# Mutations at the interface of a nanobody and ModE

The target is the bacterial transcriptional regulator ModE.

Target sequence: MTRLTLRLDFAPGSRLGPGKVRLLEEIGRHGSISAAGRALGMSYRRAWLLVDEVNRSFRDPAVATQLGGPGGGGAALTDWGRTLVALYREVERAAAGAAAGPLRTLEAQLAPPVAPQVAPGGPEGAAPAAPPEPEA

Starting nanobody, numbered sequentially along its chain: QLQLVESGGGLVQPGGSLRLSCEASGFTVSKKVMYWYRQAPGKQRELVAFIMRRGSTIYADSVKGRFTISRDNAKNTVYLQMNSLRPEDTAIYYCAKFSSDPSVIEFYWGKGTPVTVSS

Structure prediction before any mutation:
């Protein structure tokens, strides 16, 4: 129903949000930064930059790369990388648990869905109001 | 075949001490990050401490200064020394490591050893 989006902002400026964590999870699944990026609809360059950021954010790197070839080298989560994902998901679950009551109160005040409006028109008809969101 | 067997749990009074052991077989503890987790009745499992391959140790805030994780490589065993025990430390304690399959982020858990702290 309601989805929490949780970003952790550490001093002095490191950030860990669902985008980086999903990328780490996909690297674990695919064994490759480029394949993980494709699974998430991001370019290899963007995926690489996010990995580089995570690898500089903590005392140990989260992703280890091996033998790169023309098609992109292999990658794997380190033990720290697996720990980091596990801890982030633990934080996320704890926050969702603590927020459940207030979230139900907010959900009870949501407006009903807007019904499509039919404009008066000629033979080519009316269009309903456009949705407000372009993409996910 | 891979096993983690915890022992050393029991009943202890507040302020007391226990040492938990986790004997490993099928892999070498010094080549893995080793974890202690605990689960109190009706609660989720929570991290207590872990020891990195290079020997550095990390602790949950609730146990810092009271608990010590260590290992004995000759016995292929990980320990949790628990001092100044409190009733809120009552839980089943689990030894863990990550699955050897690098494509998954899943723990391999021991069977657990119960610890009860009460007067």
């Amino acid at each position: 129903m309601t989805r929490l989006t949780l970003r952790l902002d550490f001093a002095p400026g490191s950030r860990l949000g669902p985008g980086k964590v999903r990328l780490l999870e996909e690297i674990g699944r695919h064994g490759s930064i480029s394949a993980a990026g494709r699974a998430l609809g991001m370019s290899y360059r963007r995926a690489w930059l996010l990995v580089d950021e995570v690898n500089r954010s903590f005392r140990d790197p989260a992703v280890a790369t091996q033998l790169g070839g023309p098609g992109g080298g292999g990658a794997a989560l380190t033990d720290w990388g697996r720990t980091l994902v596990a801890l982030y998901r633990e934080v996320e679950r704890a926050a969702a648990g603590a927020a459940a009551g207030p979230l139900r109160t907010l959900e009870a005040q949501l407006a009903p869905p807007v019904a499509p409006q039919v404009a008066p028109g000629g033979p080519e008809g009316a269009a309903p109001a456009a949705p407000p969101e372009p993409e996910a | 075949q891979l096993q983690l067997v915890e022992s050393g749990g029991g009943l202890v009074q507040p302020g007391g001490s226990l040492r938990l052991s986790c004997e490993a077989s099928g892999f070498t503890v010094s080549k893995k990050v080793m974890y202690w987790y605990r689960q109190a009745p009706g609660k989720q499992r929570e991290l207590v401490a872990f020891i990195m391959r290079r020997g550095s140790t990390i602790y949950a805030d609730s146990v810092k200064g009271r608990f010590t994780i260590s290992r004995d490589n000759a016995k292929n065993t990980v320990y949790l020394q628990m001092n100044s025990l409190r009733p809120e430390d009552t839980a089943i304690y689990y030894c863990a490591k990550f699955s050897s399959d690098p494509s998954v982020i899943e723990f391999y858990w021991g069977k657990g050893t119960p610890v009860t702290v009460s007067s």

Every structure and every change in binding described here is predicted by computation, not measured.

## 1. R54→Y and S99→N

The first mutant alters the nanobody's R54 in CDR2 and S99 in CDR3, neither of which holds a steady contact with ModE. Predicted binding is far weaker, and the starting sequence remains the working design. No reliable pose emerges, and the original contacts do not explain the loss.

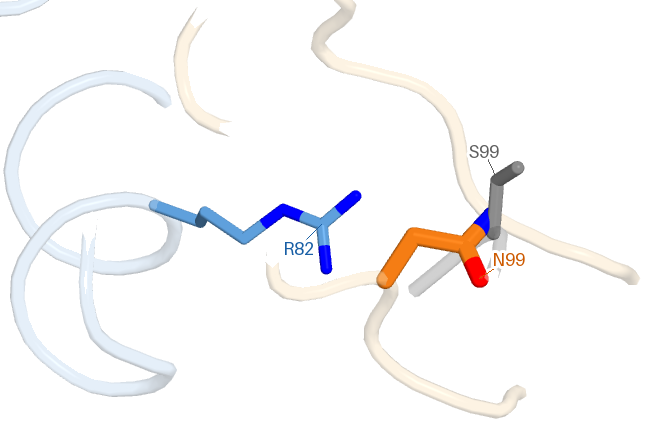
S99→N is overlaid on the earlier design's pose near target R82, with the old side chain gray, the new one orange and the target residue blue. Dashes in these pictures mark polar contacts in a single prediction; only those that persist from model to model count as bonds in the text.

## 2. F50→Y

F50 in CDR2 rests against target T83. The tyrosine mutant outperforms it in silico and becomes the working design. Y50 keeps the ring and the same packing partner, so the contacts leave the benefit of its hydroxyl unexplained.

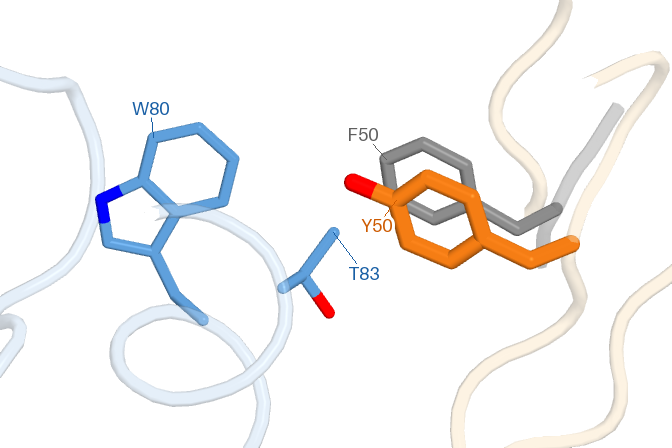
F50→Y is shown with target W80 and T83.

## 3. F98→W and P102→T

In CDR3, F98 lies across target R82, T83 and A86, while P102 grazes target G28. Computed binding drops sharply, and the pair is set aside. The mutant cannot be placed with confidence. An indole may be too large for this helical surface, or losing proline may loosen the loop.

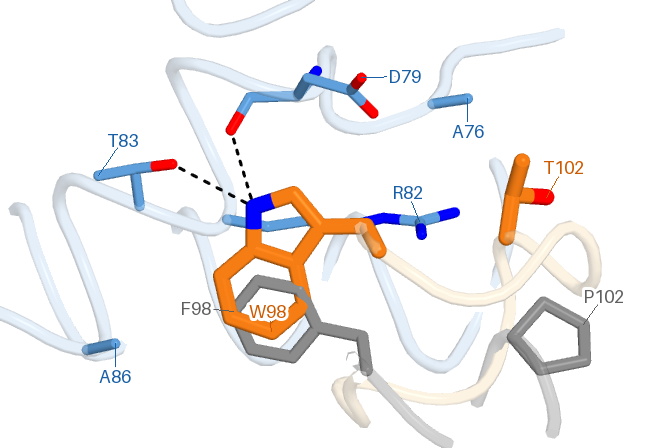
F98→W and P102→T appear with target A76, D79, R82, T83 and A86.

## 4. Y35→W

Y35 in CDR1 forms a hydrogen bond with target T83. The mutation is predicted to be very harmful, so tyrosine stays. No dependable pose results, probably because tryptophan both removes the bonding hydroxyl and adds bulk against the helix.

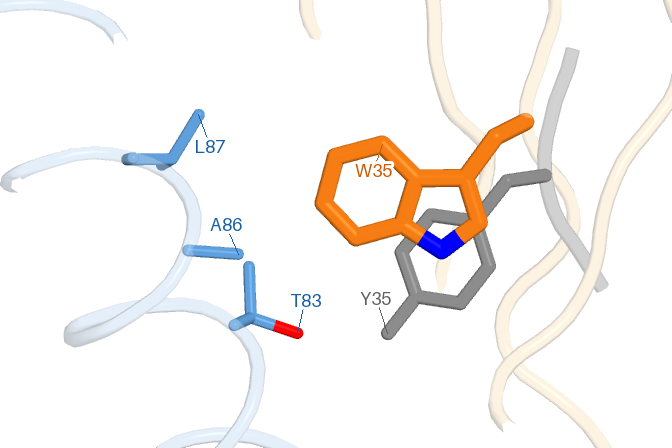
Y35→W is drawn beside target T83, A86 and L87.

## 5. K32→E and F98→L

K32 in CDR1 has no lasting partner on ModE, whereas F98 touches target R82, T83 and A86. Predicted binding is improved, and both mutations enter the working design.

E32 also lacks a steady contact, and L98 packs only against target R82. Nanobody M52 now meets target D79, to which nanobody R53 adds a backbone hydrogen bond. Nanobody I105 trades target E25 and L77 for A86, and framework Q44 leaves target R93. The smaller leucine may let the loops settle differently on the helix, though the charge reversal at position 32 could also contribute.

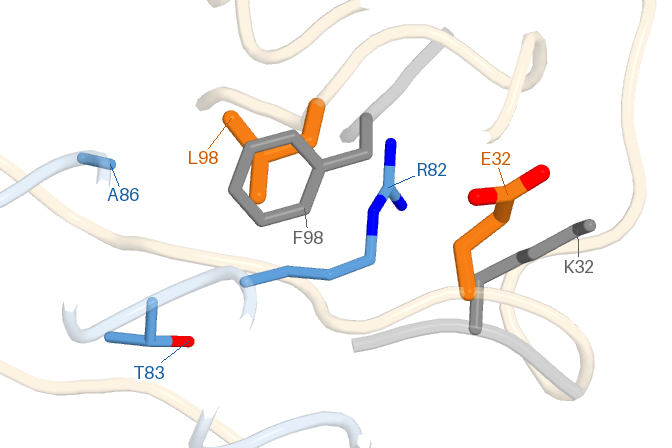
F98→L and K32→E are shown with target R82, T83 and A86.

## 6. L98→Y and I105→W

L98 leans on target R82, and I105, also in CDR3, covers target V85 and A86. This mutant underperforms badly in silico and is dropped. It has no convincing pose. Aliphatic side chains suit such small nonpolar partners and the stem of an arginine, and either new ring could crowd them.

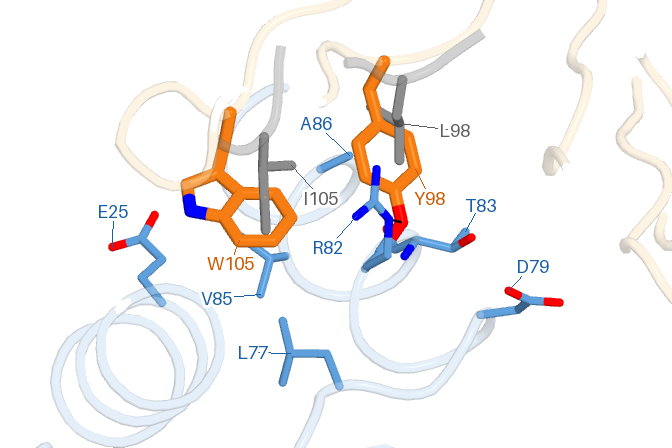
I105→W and L98→Y appear with target E25, L77, D79, R82, T83, V85 and A86.

## 7. Y50→R

The ring of Y50 sits against target T83. With arginine in its place, predicted binding is greatly reduced, and Y50 is retained. The modelled complex is uncertain, but a flexible, charged chain is probably a poor substitute for a flat packing surface.

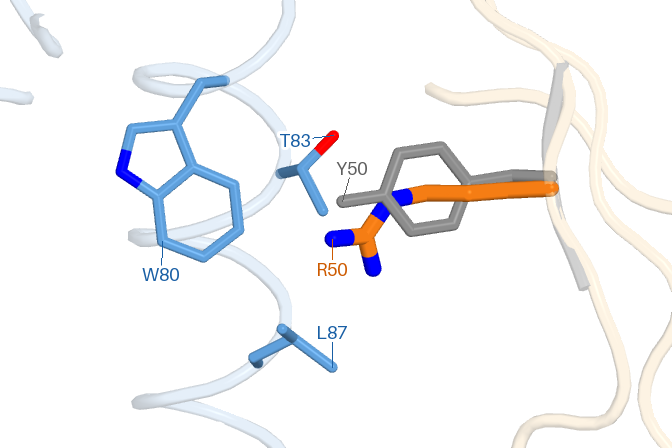
Y50→R is drawn with target W80, T83 and L87.

## 8. S99→Y and P102→I

In the working design, S99 has a backbone hydrogen bond with target R82, and P102 brushes target G28 and R82. Computed binding goes down steeply, so neither mutation is kept. Y99 and I102 make the same contacts as their predecessors, which leaves the loss unexplained. Larger side chains or the missing proline might make the bound shape of CDR3 less favorable.

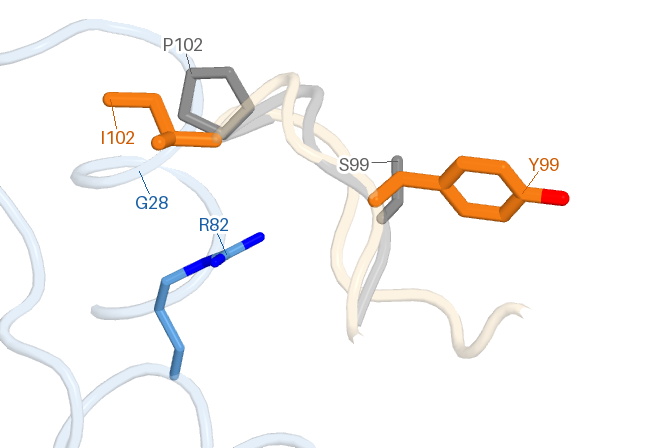
P102→I and S99→Y are shown near target G28 and R82.

## 9. Y50→F and S99→A

Position 50, in contact with target T83, returns to phenylalanine, and S99, with its backbone hydrogen bond to target R82, loses its hydroxyl. Predicted binding is stronger, making this the working design.

F50 reaches target W80 as well as T83, nanobody I58 joins it on W80, and A99 preserves the backbone bond. A better nonpolar cluster could explain the gain. Tyrosine is favored in the background of mutant 2, however, so alanine may be responsible instead, and the two effects cannot be separated.

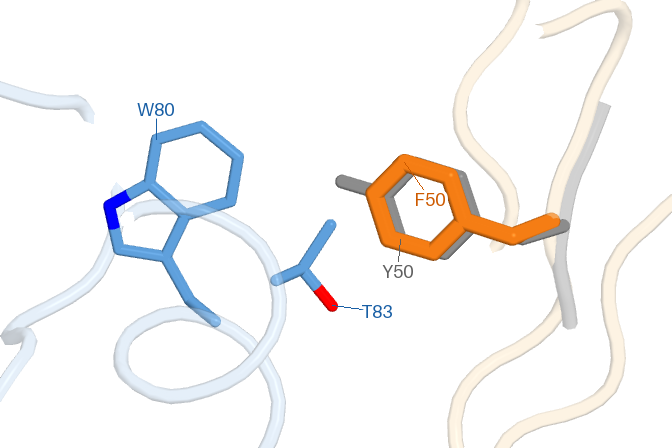
Y50→F appears beside target W80 and T83.

## 10. F107→I

F107 in CDR3 covers target A86. Isoleucine is predicted to be strongly harmful and is not adopted. I107 makes no steady contact, and nanobody I58 parts from target W80. The shorter, branched side chain probably cannot reach the small alanine as the ring does.

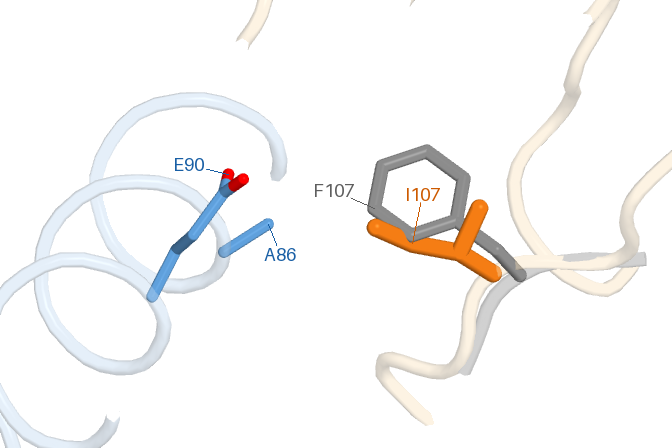
F107→I is shown with target A86 and E90.

## 11. F50→K

F50 packs against target W80 and T83. Predicted binding is much weaker with lysine, and the working design is unchanged. No trustworthy pose is obtained. As with arginine in mutant 7, the likely cost is losing the ring while placing a charge in a largely nonpolar contact.

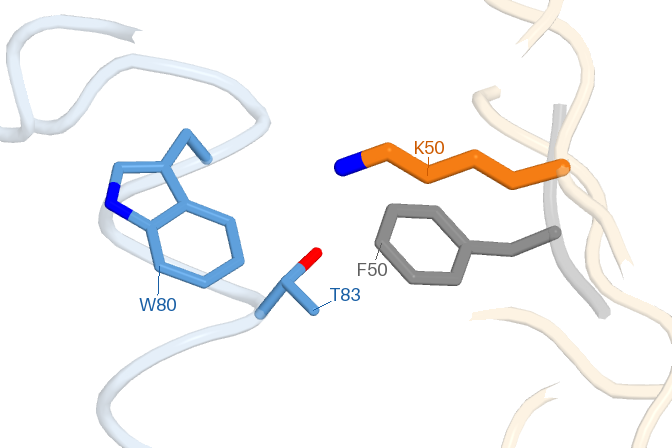
F50→K is drawn next to target W80 and T83.

## 12. L98→F and D101→S

Both CDR3 residues engage target R82, L98 by packing and D101 through a backbone hydrogen bond. The mutant underperforms by a wide margin in silico and is discarded. Its placement on ModE is unresolved. Restoring F98 may undo the rearrangement seen in mutant 5, or removing aspartate may cost attraction to the arginine.

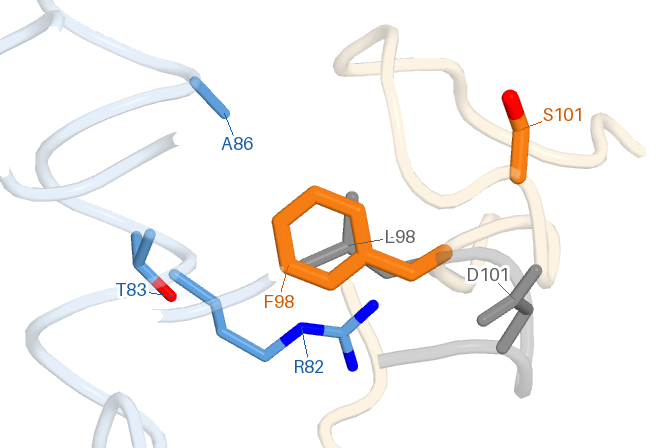
L98→F and D101→S are overlaid on the earlier design's pose, with target R82, T83 and A86.

## 13. M52→L

M52 in CDR2 lies against target D79. Computed binding goes down, and methionine is kept. L52 only skims D79 and nanobody I58 loses target W80, although nanobody R54 gains a salt bridge with target D60. The longer, unbranched methionine seems to fit this surface better.

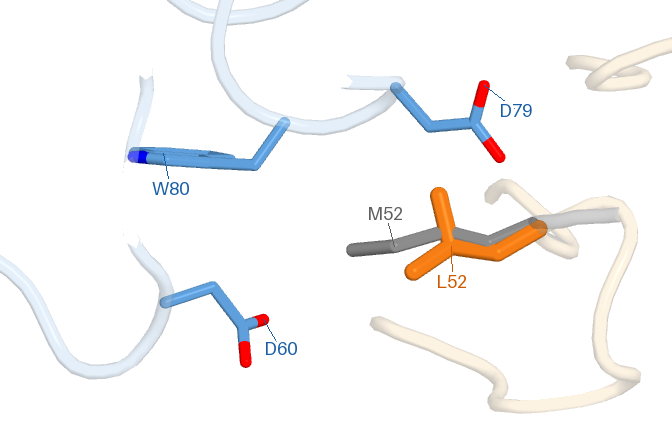
M52→L appears with target D60, D79 and W80.

## 14. F50→S and R53→H

F50 contacts target W80 and T83, while R53 in CDR2 holds target D79 through a salt bridge, packing and a backbone hydrogen bond. Predicted binding is severely reduced, and both mutations are rejected.

S50 has no stable partner. H53 still packs and hydrogen-bonds with D79 but forms no salt bridge. Nanobody Y35 loses its packing against target T83, while nanobody I105 picks up target R82. The missing ring and the missing charge are both plausible causes.

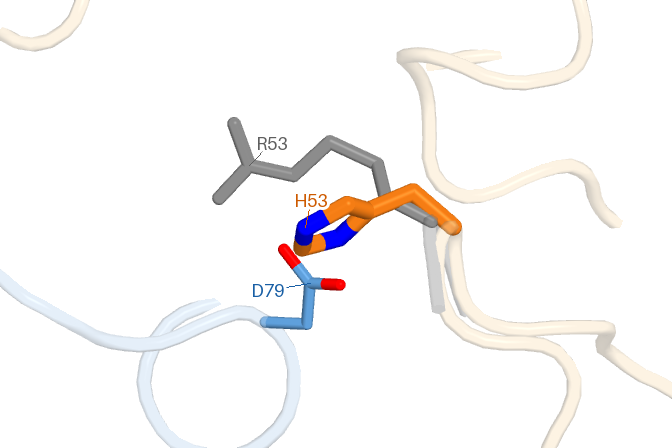
R53→H is shown with target D79.

## 15. L98→F and S103→Y

L98 touches target R82, and S103 in the same loop rests against target R29. Together the mutations are predicted to be highly harmful, and the working design stands. The model gives no reliable pose. A second loss involving F98 is consistent with a preference for leucine, but the bulk of Y103 could equally be at fault.

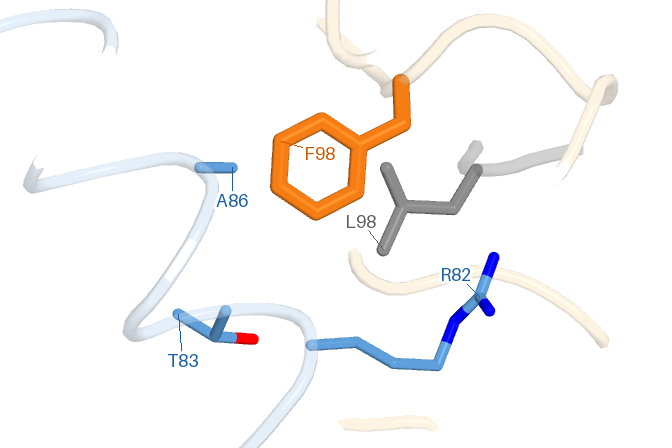
L98→F is drawn with target R82, T83 and A86.

## 16. M52→Q and R53→K

M52 and R53 both pack against target D79, with R53 also supplying a salt bridge and a backbone hydrogen bond. Predicted binding is weaker, so neither mutation is carried forward.

K53 keeps the packing and salt bridge but not the backbone bond, and Q52 merely grazes target D60. Nanobody F50 and I58 both leave target W80. Nanobody R54 again forms a salt bridge with D60, which apparently does not make up for the looser fit around D79 and W80.

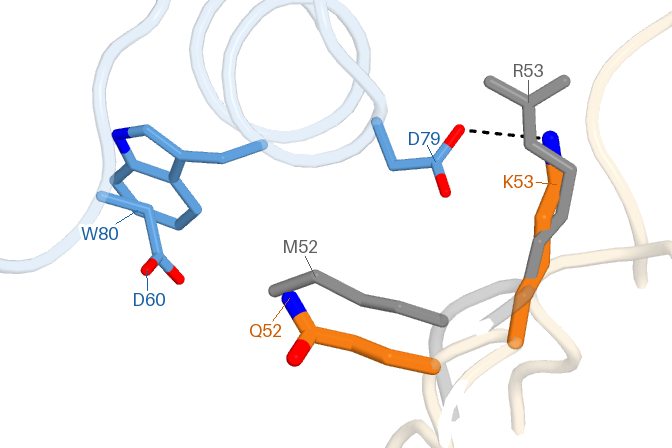
R53→K and M52→Q appear with target D60, D79 and W80.

## The resulting design

The best design is mutant 9, which differs from the start by K32→E, F98→L and S99→A and has far stronger predicted binding, with a confidently modelled interface.

Final nanobody: QLQLVESGGGLVQPGGSLRLSCEASGFTVSKEVMYWYRQAPGKQRELVAFIMRRGSTIYADSVKGRFTISRDNAKNTVYLQMNSLRPEDTAIYYCAKLASDPSVIEFYWGKGTPVTVSS

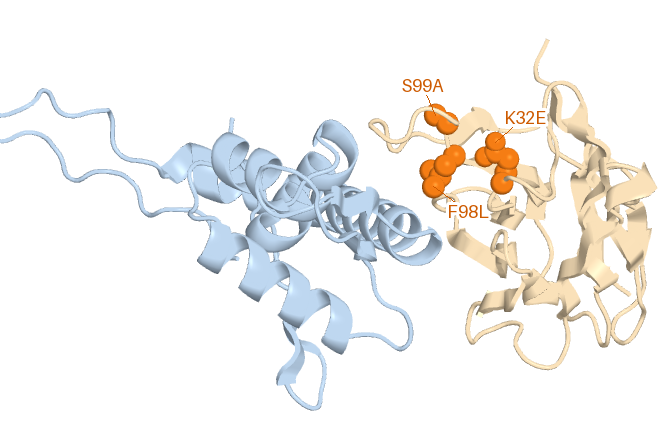
The whole final complex shows ModE in pale blue and the nanobody in pale orange, with side chains that differ from the start as orange spheres.

## What ModE wants from a binder

The predictions favor a binder that follows the target's helical surface from D79 to A94. At one end, they favor arginine at nanobody position 53 to pair with target D79, and methionine at 52 to pack beside it. Position 50 calls for an aromatic ring against target T83, which in the final design also shares target W80 with nanobody I58. Nanobody Y35 and Y37 supply hydrogen bonds to target T83 and E90, respectively, though Y37 is not varied here.

In CDR3, the favored arrangement has leucine at 98, a small residue at 99, and backbone hydrogen bonds from positions 99, 101 and 104 to target R82. Nanobody I105 covers target V85 and A86, and a ring at position 107 also reaches A86.

The predictions argue against a positive charge at nanobody position 50, tryptophan at 35, leucine at 52 and isoleucine at 107. They also disfavor added bulk in CDR3, although that evidence comes entirely from paired mutations.